Interviewer: The target is a TraR/DksA family transcriptional regulator from Shewanella.

Target sequence: MNQQDTRARLSQIEQQLREDLAVELLEHQFNDEQLSCIQKMDLSNLIDYMSEIKHAGSCLFEKLMRLDAAYCQLELGLYGLCSDCESDIEPQRLSADPTEQRCHICAIRYKNEHRHELRLNH

Starting nanobody, numbered sequentially along the chain: QVQLQESGGGLVQPGGSLRLSCAASGFSILSSFISWVRQAPGEGREWVSSIQWFFGNKYYADSVKGRFTIARDNVKNTLYLLMDSLKSDDTAVYYCARFRSSGGLNSWGQGTQVTVSS

Structure prediction before any mutation:
């Protein structure tokens, strides 16, 4: 998958995540003005904002973090490399999720080491 | 306001080791993709290593792979670059920088000089 195709897929994911975020924030009683401001933020600023208001514990925040990491990886020429072992991430994994950070083996190892997602130290 | 401050540079002989530190404040470290970048005299800036703090993703340029190690200390909010087997080609000012998906490297430290000379 070339870099232009990857950016298009990431942009589609970003749009969907931003829509999902708007729904979640409405359920947490954000008003229209707050939602409008949030929609205008670029991704990096949005992530900082969510961390500041302590919305960083949500599943959606982690997905936004993975998206930001994928964009950064593209700009650094690192896209498609496993974060743990530096091998190529399997094409099937990237096809299923272009924000994937780990190859299959390292993903299993990571999951086993973090079986309990909610740790008191987080 | 974002602050990044590098330290730990110095003069070292070829084959030697150094540990650089980058103290970070004024932003959420969890949401940060932080990089070491170096600039040799008369050269452009060269990316060396990066870490994404939340996921622990670590990346290295081919020129330093196997010799340099990026590490973090969550208690001190400090990033380290452990440099082993130093060569004269590693002589540069080393910067710690926050990398952002929508602006690239937009927050920089003042740099720390590393000189590898016999």
């Amino acid at each position: 998958m070339n870099q232009q195709d990857t950016r298009a897929r990431l942009s589609q994911i970003e749009q969907q995540l931003r829509e999902d975020l708007a729904v979640e924030l409405l359920e947490h009683q954000f008003n229209d003005e707050q939602l409008s401001c949030i929609q205008k933020m670029d991704l990096s600023n949005l992530i900082d904002y969510m961390s500041e208001i302590k919305h960083a514990g949500s599943c959606l925040f982690e997905k936004l973090m993975r998206l930001d990491a994928a964009y950064c990886q593209l700009e650094l020429g690192l896209y498609g490399l496993c974060s743990d072992c530096e091998s190529d991430i399997e094409p099937q994994r990237l096809s299923a999720d272009p924000t994937e950070q780990r190859c299959h083996i390292c993903a299993i190892r990571y999951k086993n080491e973090h079986r309990h997602e909610l740790r008191l130290n987080h | 306001q974002v602050q990044l401050q590098e330290s730990g540079g110095g003069l070292v002989q070829p084959g030697g080791s150094l540990r650089l530190s980058c103290a970070a404040s004024g932003f959420s470290i969890l949401s940060s993709f932080i990089s070491w970048v170096r600039q040799a005299p008369g050269e452009g800036r060269e990316w060396v290593s990066s870490i994404q703090w939340f996921f622990g993703n670590k990346y290295y340029a081919d020129s330093v792979k196997g010799r340099f190690t990026i590490a973090r200390d969550n208690v001190k909010n400090t990033l380290y670059l452990l440099m082993d087997s130093l060569k004269s080609d590693d002589t540069a000012v080393y910067y710690c920088a926050r990398f952002r998906s929508s602006g690239g490297l937009n927050s920089w430290g003042q740099g720390t000089q590393v000189t590898v000379s016999s």

Designer: All structures and outcomes here come from computation, and none has been measured.

Interviewer: What does the substitution F99L in the binder's CDR3 do?

Designer: Computed binding is essentially unchanged, so the starting design remains the parent. F99 rests against target C72, E75 and L76, and leucine keeps C72 and L76. Binder S31 also loses contact with target I47. A smaller hydrophobic side chain appears sufficient at position 99.

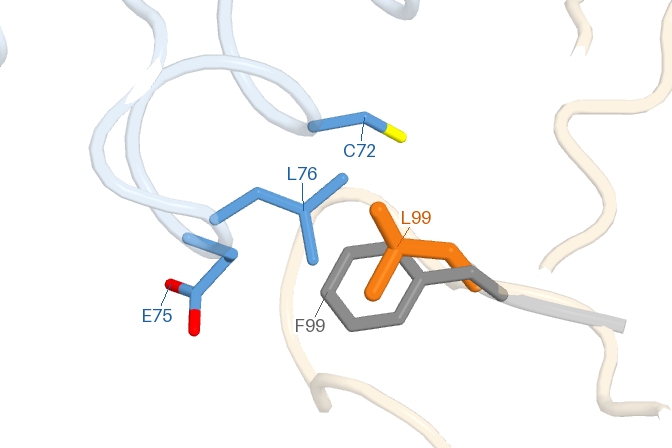
F99L is shown with the old side chain in gray, the new one in orange, and target C72, E75 and L76 in blue. In every panel, a dashed line is a polar contact in that particular model; the text goes by what most predictions agree on, which may be fewer bonds.

Interviewer: What about K58N in CDR2?

Designer: It comes out level in the prediction and is not kept. Lysine only grazes target S83 and E86, and asparagine grazes S83 alone, suggesting a peripheral position. Binder S28 loses its hydrogen bond to target S51, and binder S31 its contact with target I47, at no evident cost.

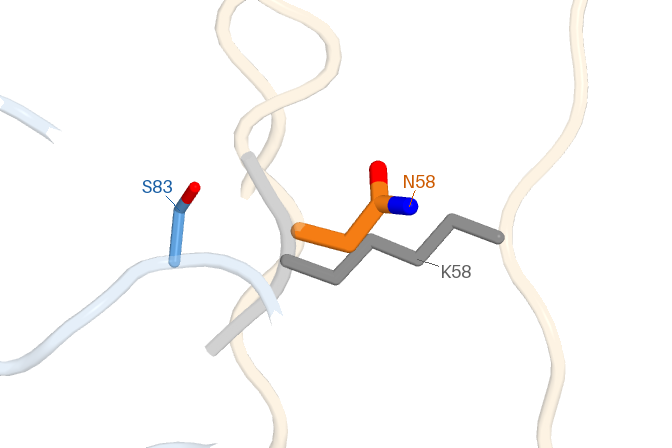
K58N is shown beside target S83.

Interviewer: How does S101E in CDR3 fare?

Designer: It is predicted to destabilize the complex, so serine stays. S101 hydrogen-bonds to target S44 and D68 and lies against Y71. The glutamate design cannot be placed reliably, so its contacts are unknown, but a longer, negative side chain plausibly fits poorly beside an aspartate.

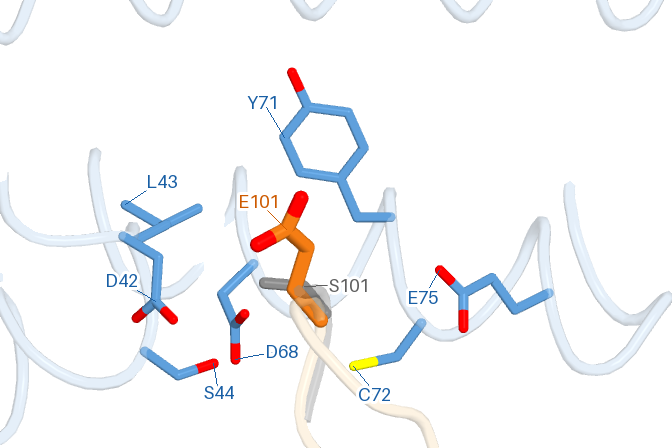
S101E is shown among target residues including S44, D68 and Y71.

Interviewer: And N57S in CDR2 together with N106T in CDR3?

Designer: Computed binding goes up, and this design becomes the parent. N57 hydrogen-bonds to target S83 and Q101, while the shorter serine keeps only the bond to S83. Position 106 has no consistent contact before or after. The contacts do not explain the gain, and neither substitution can be credited alone.

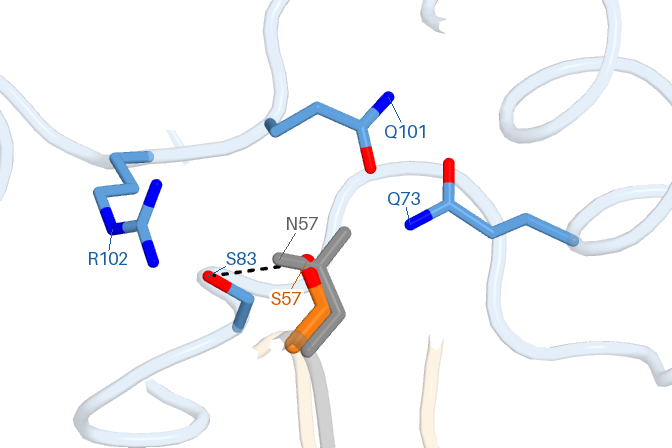
N57S is shown with target Q73, S83, Q101 and R102.

Interviewer: What happens with Y59R in CDR2?

Designer: The calculation disfavors it, and the parent stands. Y59 hydrogen-bonds to target Q73 and sits against Q73, L78 and S83. The arginine design has no dependable modelled arrangement. Arginine can donate hydrogen bonds, but its flexible, charged side chain may be a poor replacement for a ring beside leucine.

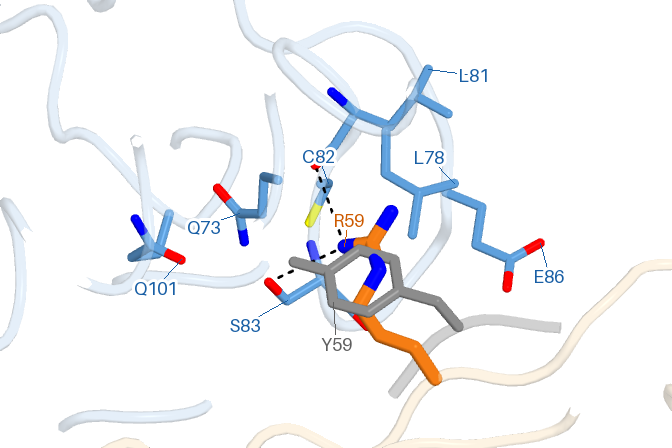
Y59R is shown with nearby target residues including Q73, L78 and S83.

Interviewer: Suppose CDR2 takes both F55Q and Y59N.

Designer: That design comes out far behind in the prediction and is dropped. In the parent, F55 lies against target M65, R66 and Q101, with a backbone hydrogen bond to R102, while Y59 covers the patch around target L78. The new contacts are uncertain. Exchanging both rings for smaller amides probably sacrifices nonpolar surface, though the cost cannot be divided between them.

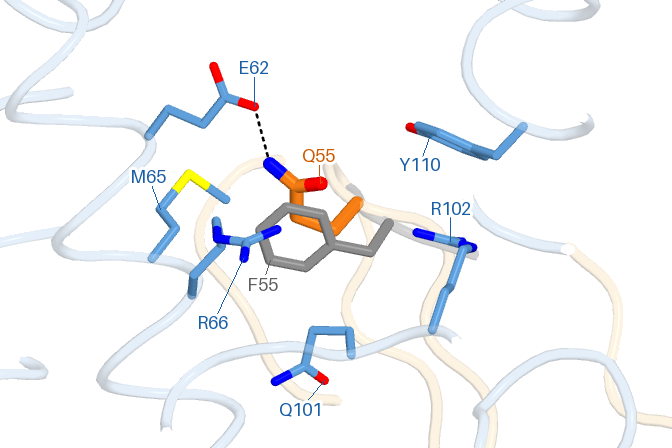
F55Q is shown with target residues including M65, R66, Q101 and R102.

Interviewer: What does R100Q do in CDR3?

Designer: It makes little difference to computed binding, so the parent keeps arginine. R100 touches target S44, hydrogen-bonds to N45 and forms a salt bridge with D48. Glutamine merely brushes S44, N45 and C72. Binder F33 gains contact with target Q73, while binder S101 loses a hydrogen bond to target S44. The salt bridge seems dispensable, perhaps because pairing charges also costs them contact with water.

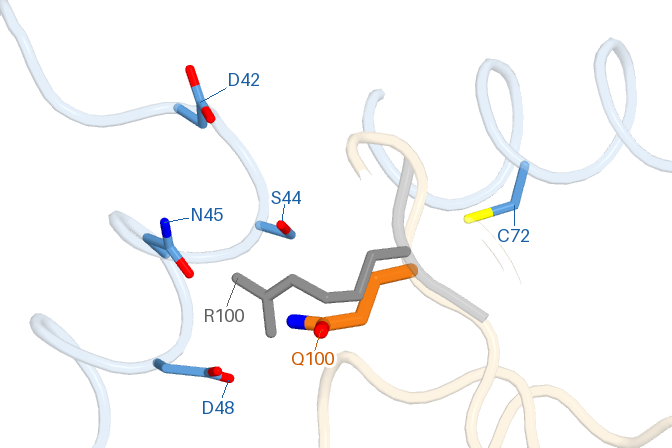
R100Q is shown with target D42, S44, N45, D48 and C72.

Interviewer: And S31Y in CDR1?

Designer: It is predicted to stabilize the complex and is carried forward. In the parent, serine touches only target M65, whereas tyrosine reaches S51, A56, F61 and M65. Binder R100 also gains a salt bridge with target D42. The likely benefit is that the ring covers a largely nonpolar patch that serine is too short to span.

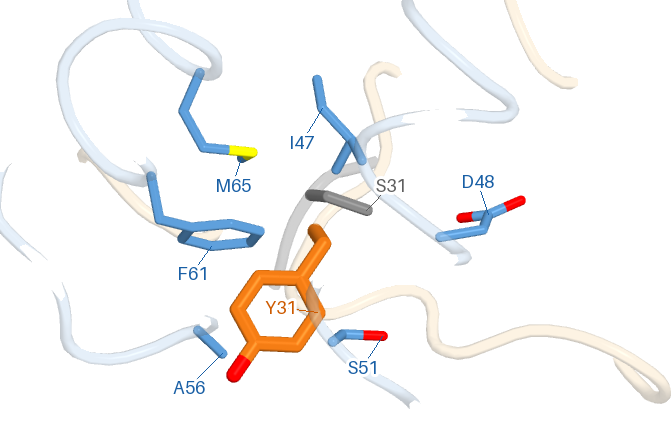
S31Y is shown with target residues including S51, A56, F61 and M65.

Interviewer: How about Q52N with F55G, both in CDR2?

Designer: Computed binding goes down sharply, and neither is kept. Q52 only skims target M65 and A69, but F55 presses against E62, M65 and R66. The prediction gives no trustworthy placement for this design. Losing the ring and loosening the backbone with glycine is a plausible cause, although Q52N may contribute.

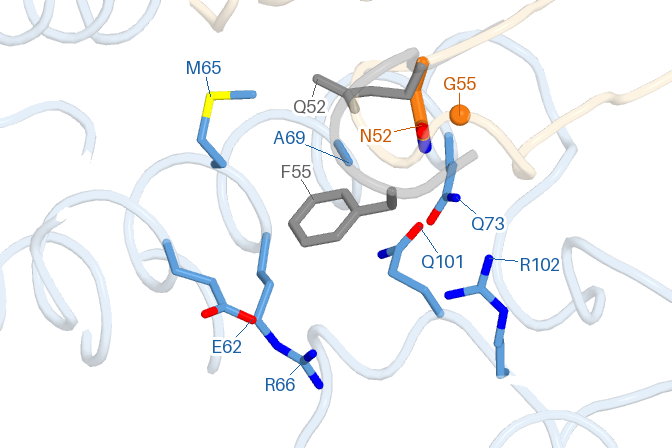
F55G and Q52N are laid onto the parent's pose, near target residues including E62, M65, R66 and A69.

Interviewer: What comes of F33M in CDR1 with G103R in CDR3?

Designer: The pair is favored by the calculation and enters the parent. F33 touches target C72 and L76, and methionine here retains C72. Glycine 103 has no stable contact, while arginine forms a salt bridge with target D42. The loop's contacts also shift: binder S102 leaves target D42 for a backbone hydrogen bond to E75, and target S44 gains a hydrogen bond with binder R100 while losing its backbone bond with binder S101. The added charge may suit this acidic region, but its effect is not isolated.

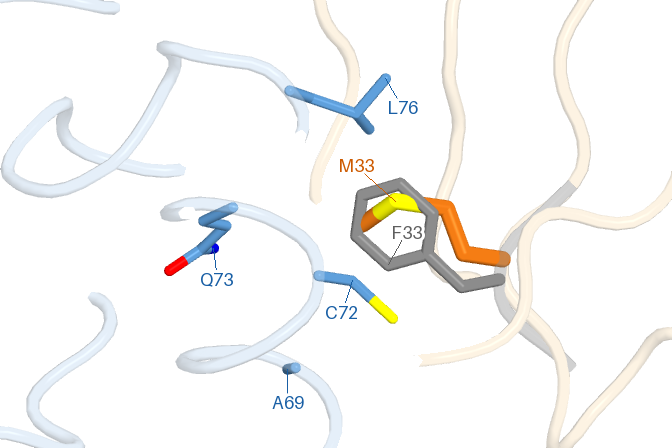
F33M is shown with target A69, C72, Q73 and L76.

Interviewer: What about F99P and R100S in CDR3?

Designer: Together they are expected to hurt, so the parent is unchanged. Proline keeps target C72 but loses E75 and L76. Serine hydrogen-bonds to target D42, replacing arginine's salt bridge there and its bonds to S44 and N45. Binder Y31 also loses target A56, and binder S102 its bond to target E75. Reduced coverage or proline's backbone restriction could be responsible.

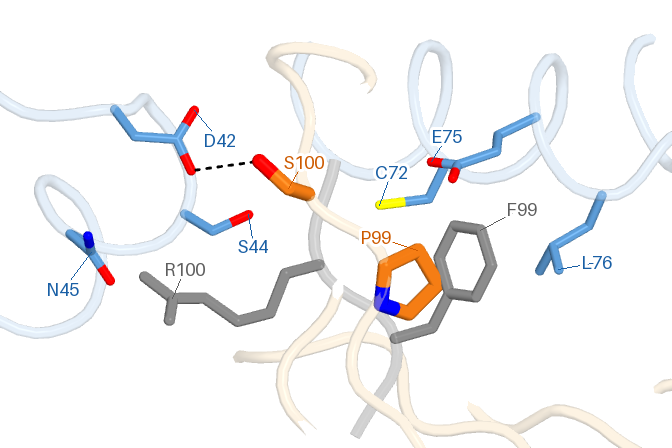
F99P and R100S are shown with target D42, S44, N45, C72, E75 and L76.

Interviewer: And R100Y with G104S in the same loop?

Designer: This design comes out ahead in the prediction and becomes the parent. Tyrosine leans on target S44 without arginine's polar bonds, and position 104 loses its faint contact with target E75. Binder S101 gains a hydrogen bond to target D42, a backbone bond to S44 and contact with L43, while giving up D68. Binder Y31 and F99 lose target A56 and C72, respectively. Better seating of S101 may outweigh these losses, through either substitution or both.

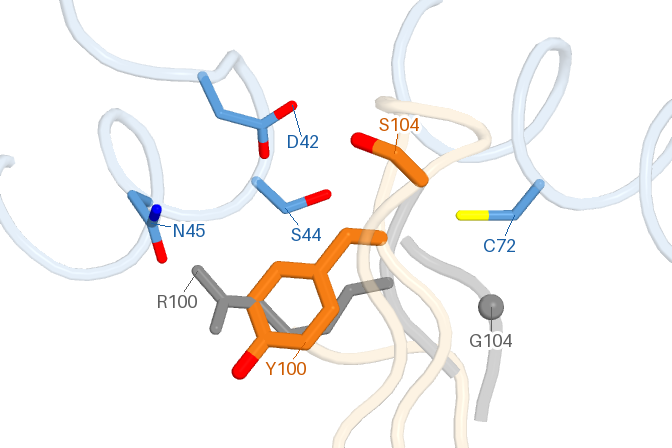
R100Y and G104S are shown with target D42, S44, N45 and C72.

Interviewer: What is the effect of W53V in CDR2?

Designer: It is expected to help, and it is kept. Neither tryptophan nor valine touches the target consistently, although binder Y31 gains contact with target I47. The effect is presumably indirect, with the smaller side chain perhaps letting neighboring loops settle differently.

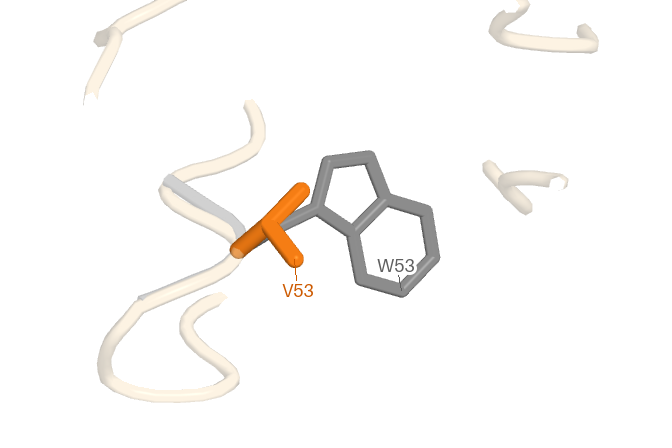
W53V is shown with no target residue close enough to be drawn.

Interviewer: How do F54W and F55Y fare together in CDR2?

Designer: Computed binding goes down, so both phenylalanines stay. At 54, tryptophan keeps target M65 but loses E62. At 55, tyrosine adds a hydrogen bond to the backbone of target R66 and keeps A69, Q101 and R102, but loses M65. Binder Y60 also loses its backbone bond to target E86. Larger, more polar rings may fit this surface less well, even with an added hydrogen bond.

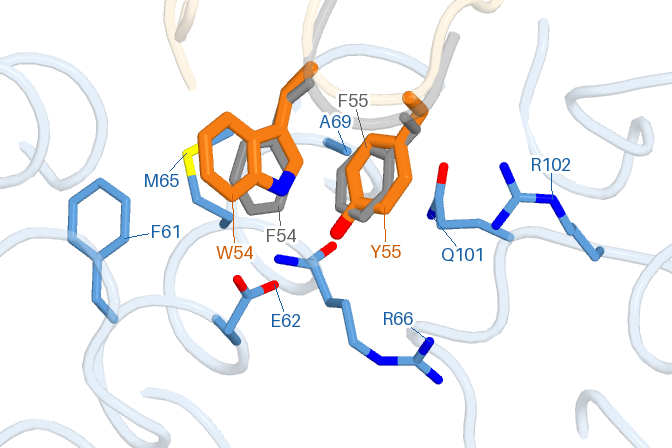
F54W and F55Y are shown with target residues including E62, M65, R66 and A69.

Interviewer: What about Y100G with L105D in CDR3?

Designer: The calculation disfavors the pair, and it is set aside. Glycine has only glancing contact with target S44 and C72, where tyrosine rests on S44. L105 lies against target D42, so aspartate brings like charges together. Binder S101 loses its hydrogen bonds to target D42 and S44, and binder S102 its backbone bond to D42. Repulsion and added flexibility could each unsettle the loop.

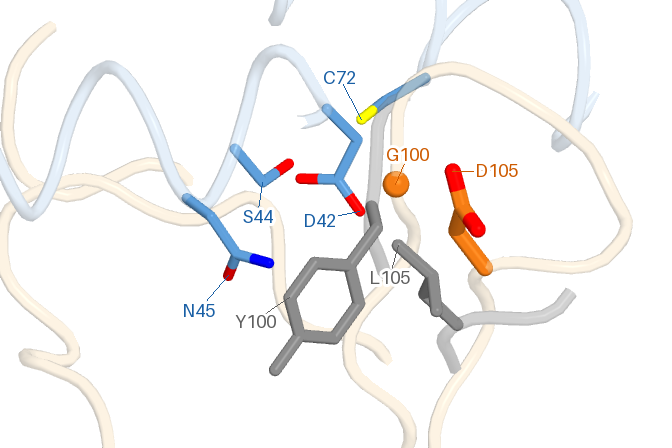
Y100G and L105D are shown with target D42, S44, N45 and C72.

Interviewer: What does S101E do in the current parent?

Designer: It is predicted to destabilize the complex greatly, so serine remains. Glutamate still touches target L43 and Y71 and bonds to the L43 backbone, but it loses serine's bonds to D42 and S44 and approaches the negative E14. Binder Y31 loses target I47, and binder Y59 and Y60 lose target E86. Excess length and charge repulsion would fit the result in both backgrounds.

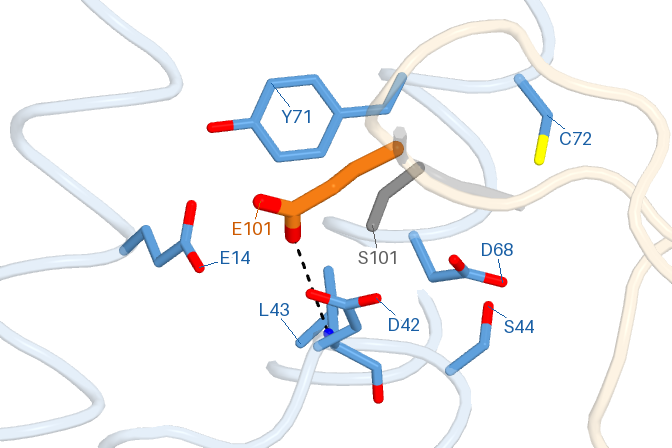
S101E is shown with target residues including E14, D42, L43, S44 and Y71.

Interviewer: Which design is best overall?

Designer: The parent that emerges with W53V, which comes out far ahead of the start in the prediction. It carries S31Y, F33M, W53V, N57S, R100Y, G103R, G104S and N106T.

Its sequence is: QVQLQESGGGLVQPGGSLRLSCAASGFSILYSMISWVRQAPGEGREWVSSIQVFFGSKYYADSVKGRFTIARDNVKNTLYLLMDSLKSDDTAVYYCARFYSSRSLTSWGQGTQVTVSS

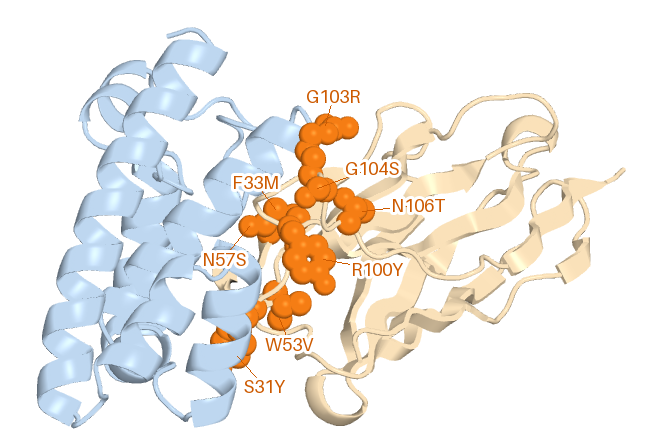
The whole final complex is shown with the target in pale blue, the binder in pale orange, and side chains that differ from the start as orange spheres.

Interviewer: What does this target want from a binder?

Designer: The predictions favor aromatic coverage around target M65, supplied in the confidently modelled final interface by binder Y31, F54 and F55. Binder M33 and F99 provide hydrophobic contact at target L76, with leucine tolerated at 99 in the starting design. Binder W47 and Y59 cover target L78, and Y59 also hydrogen-bonds to target Q73. Binder K65 and R98 form salt bridges with target E86 and D48, respectively, though no substitution tests them.

Along target D42 to S44, the calculation favors a small hydrogen-bonding serine at binder position 101, while position 100 needs no positive charge and accommodates tyrosine. Away from direct contact, it prefers valine to tryptophan at 53.

The predictions argue against glutamate at 101 and arginine at 59. On the less direct evidence of paired substitutions, they also argue against removing the ring at 55, enlarging both rings at 54 and 55, and combining a very small residue at 100 with proline at 99 or aspartate at 105.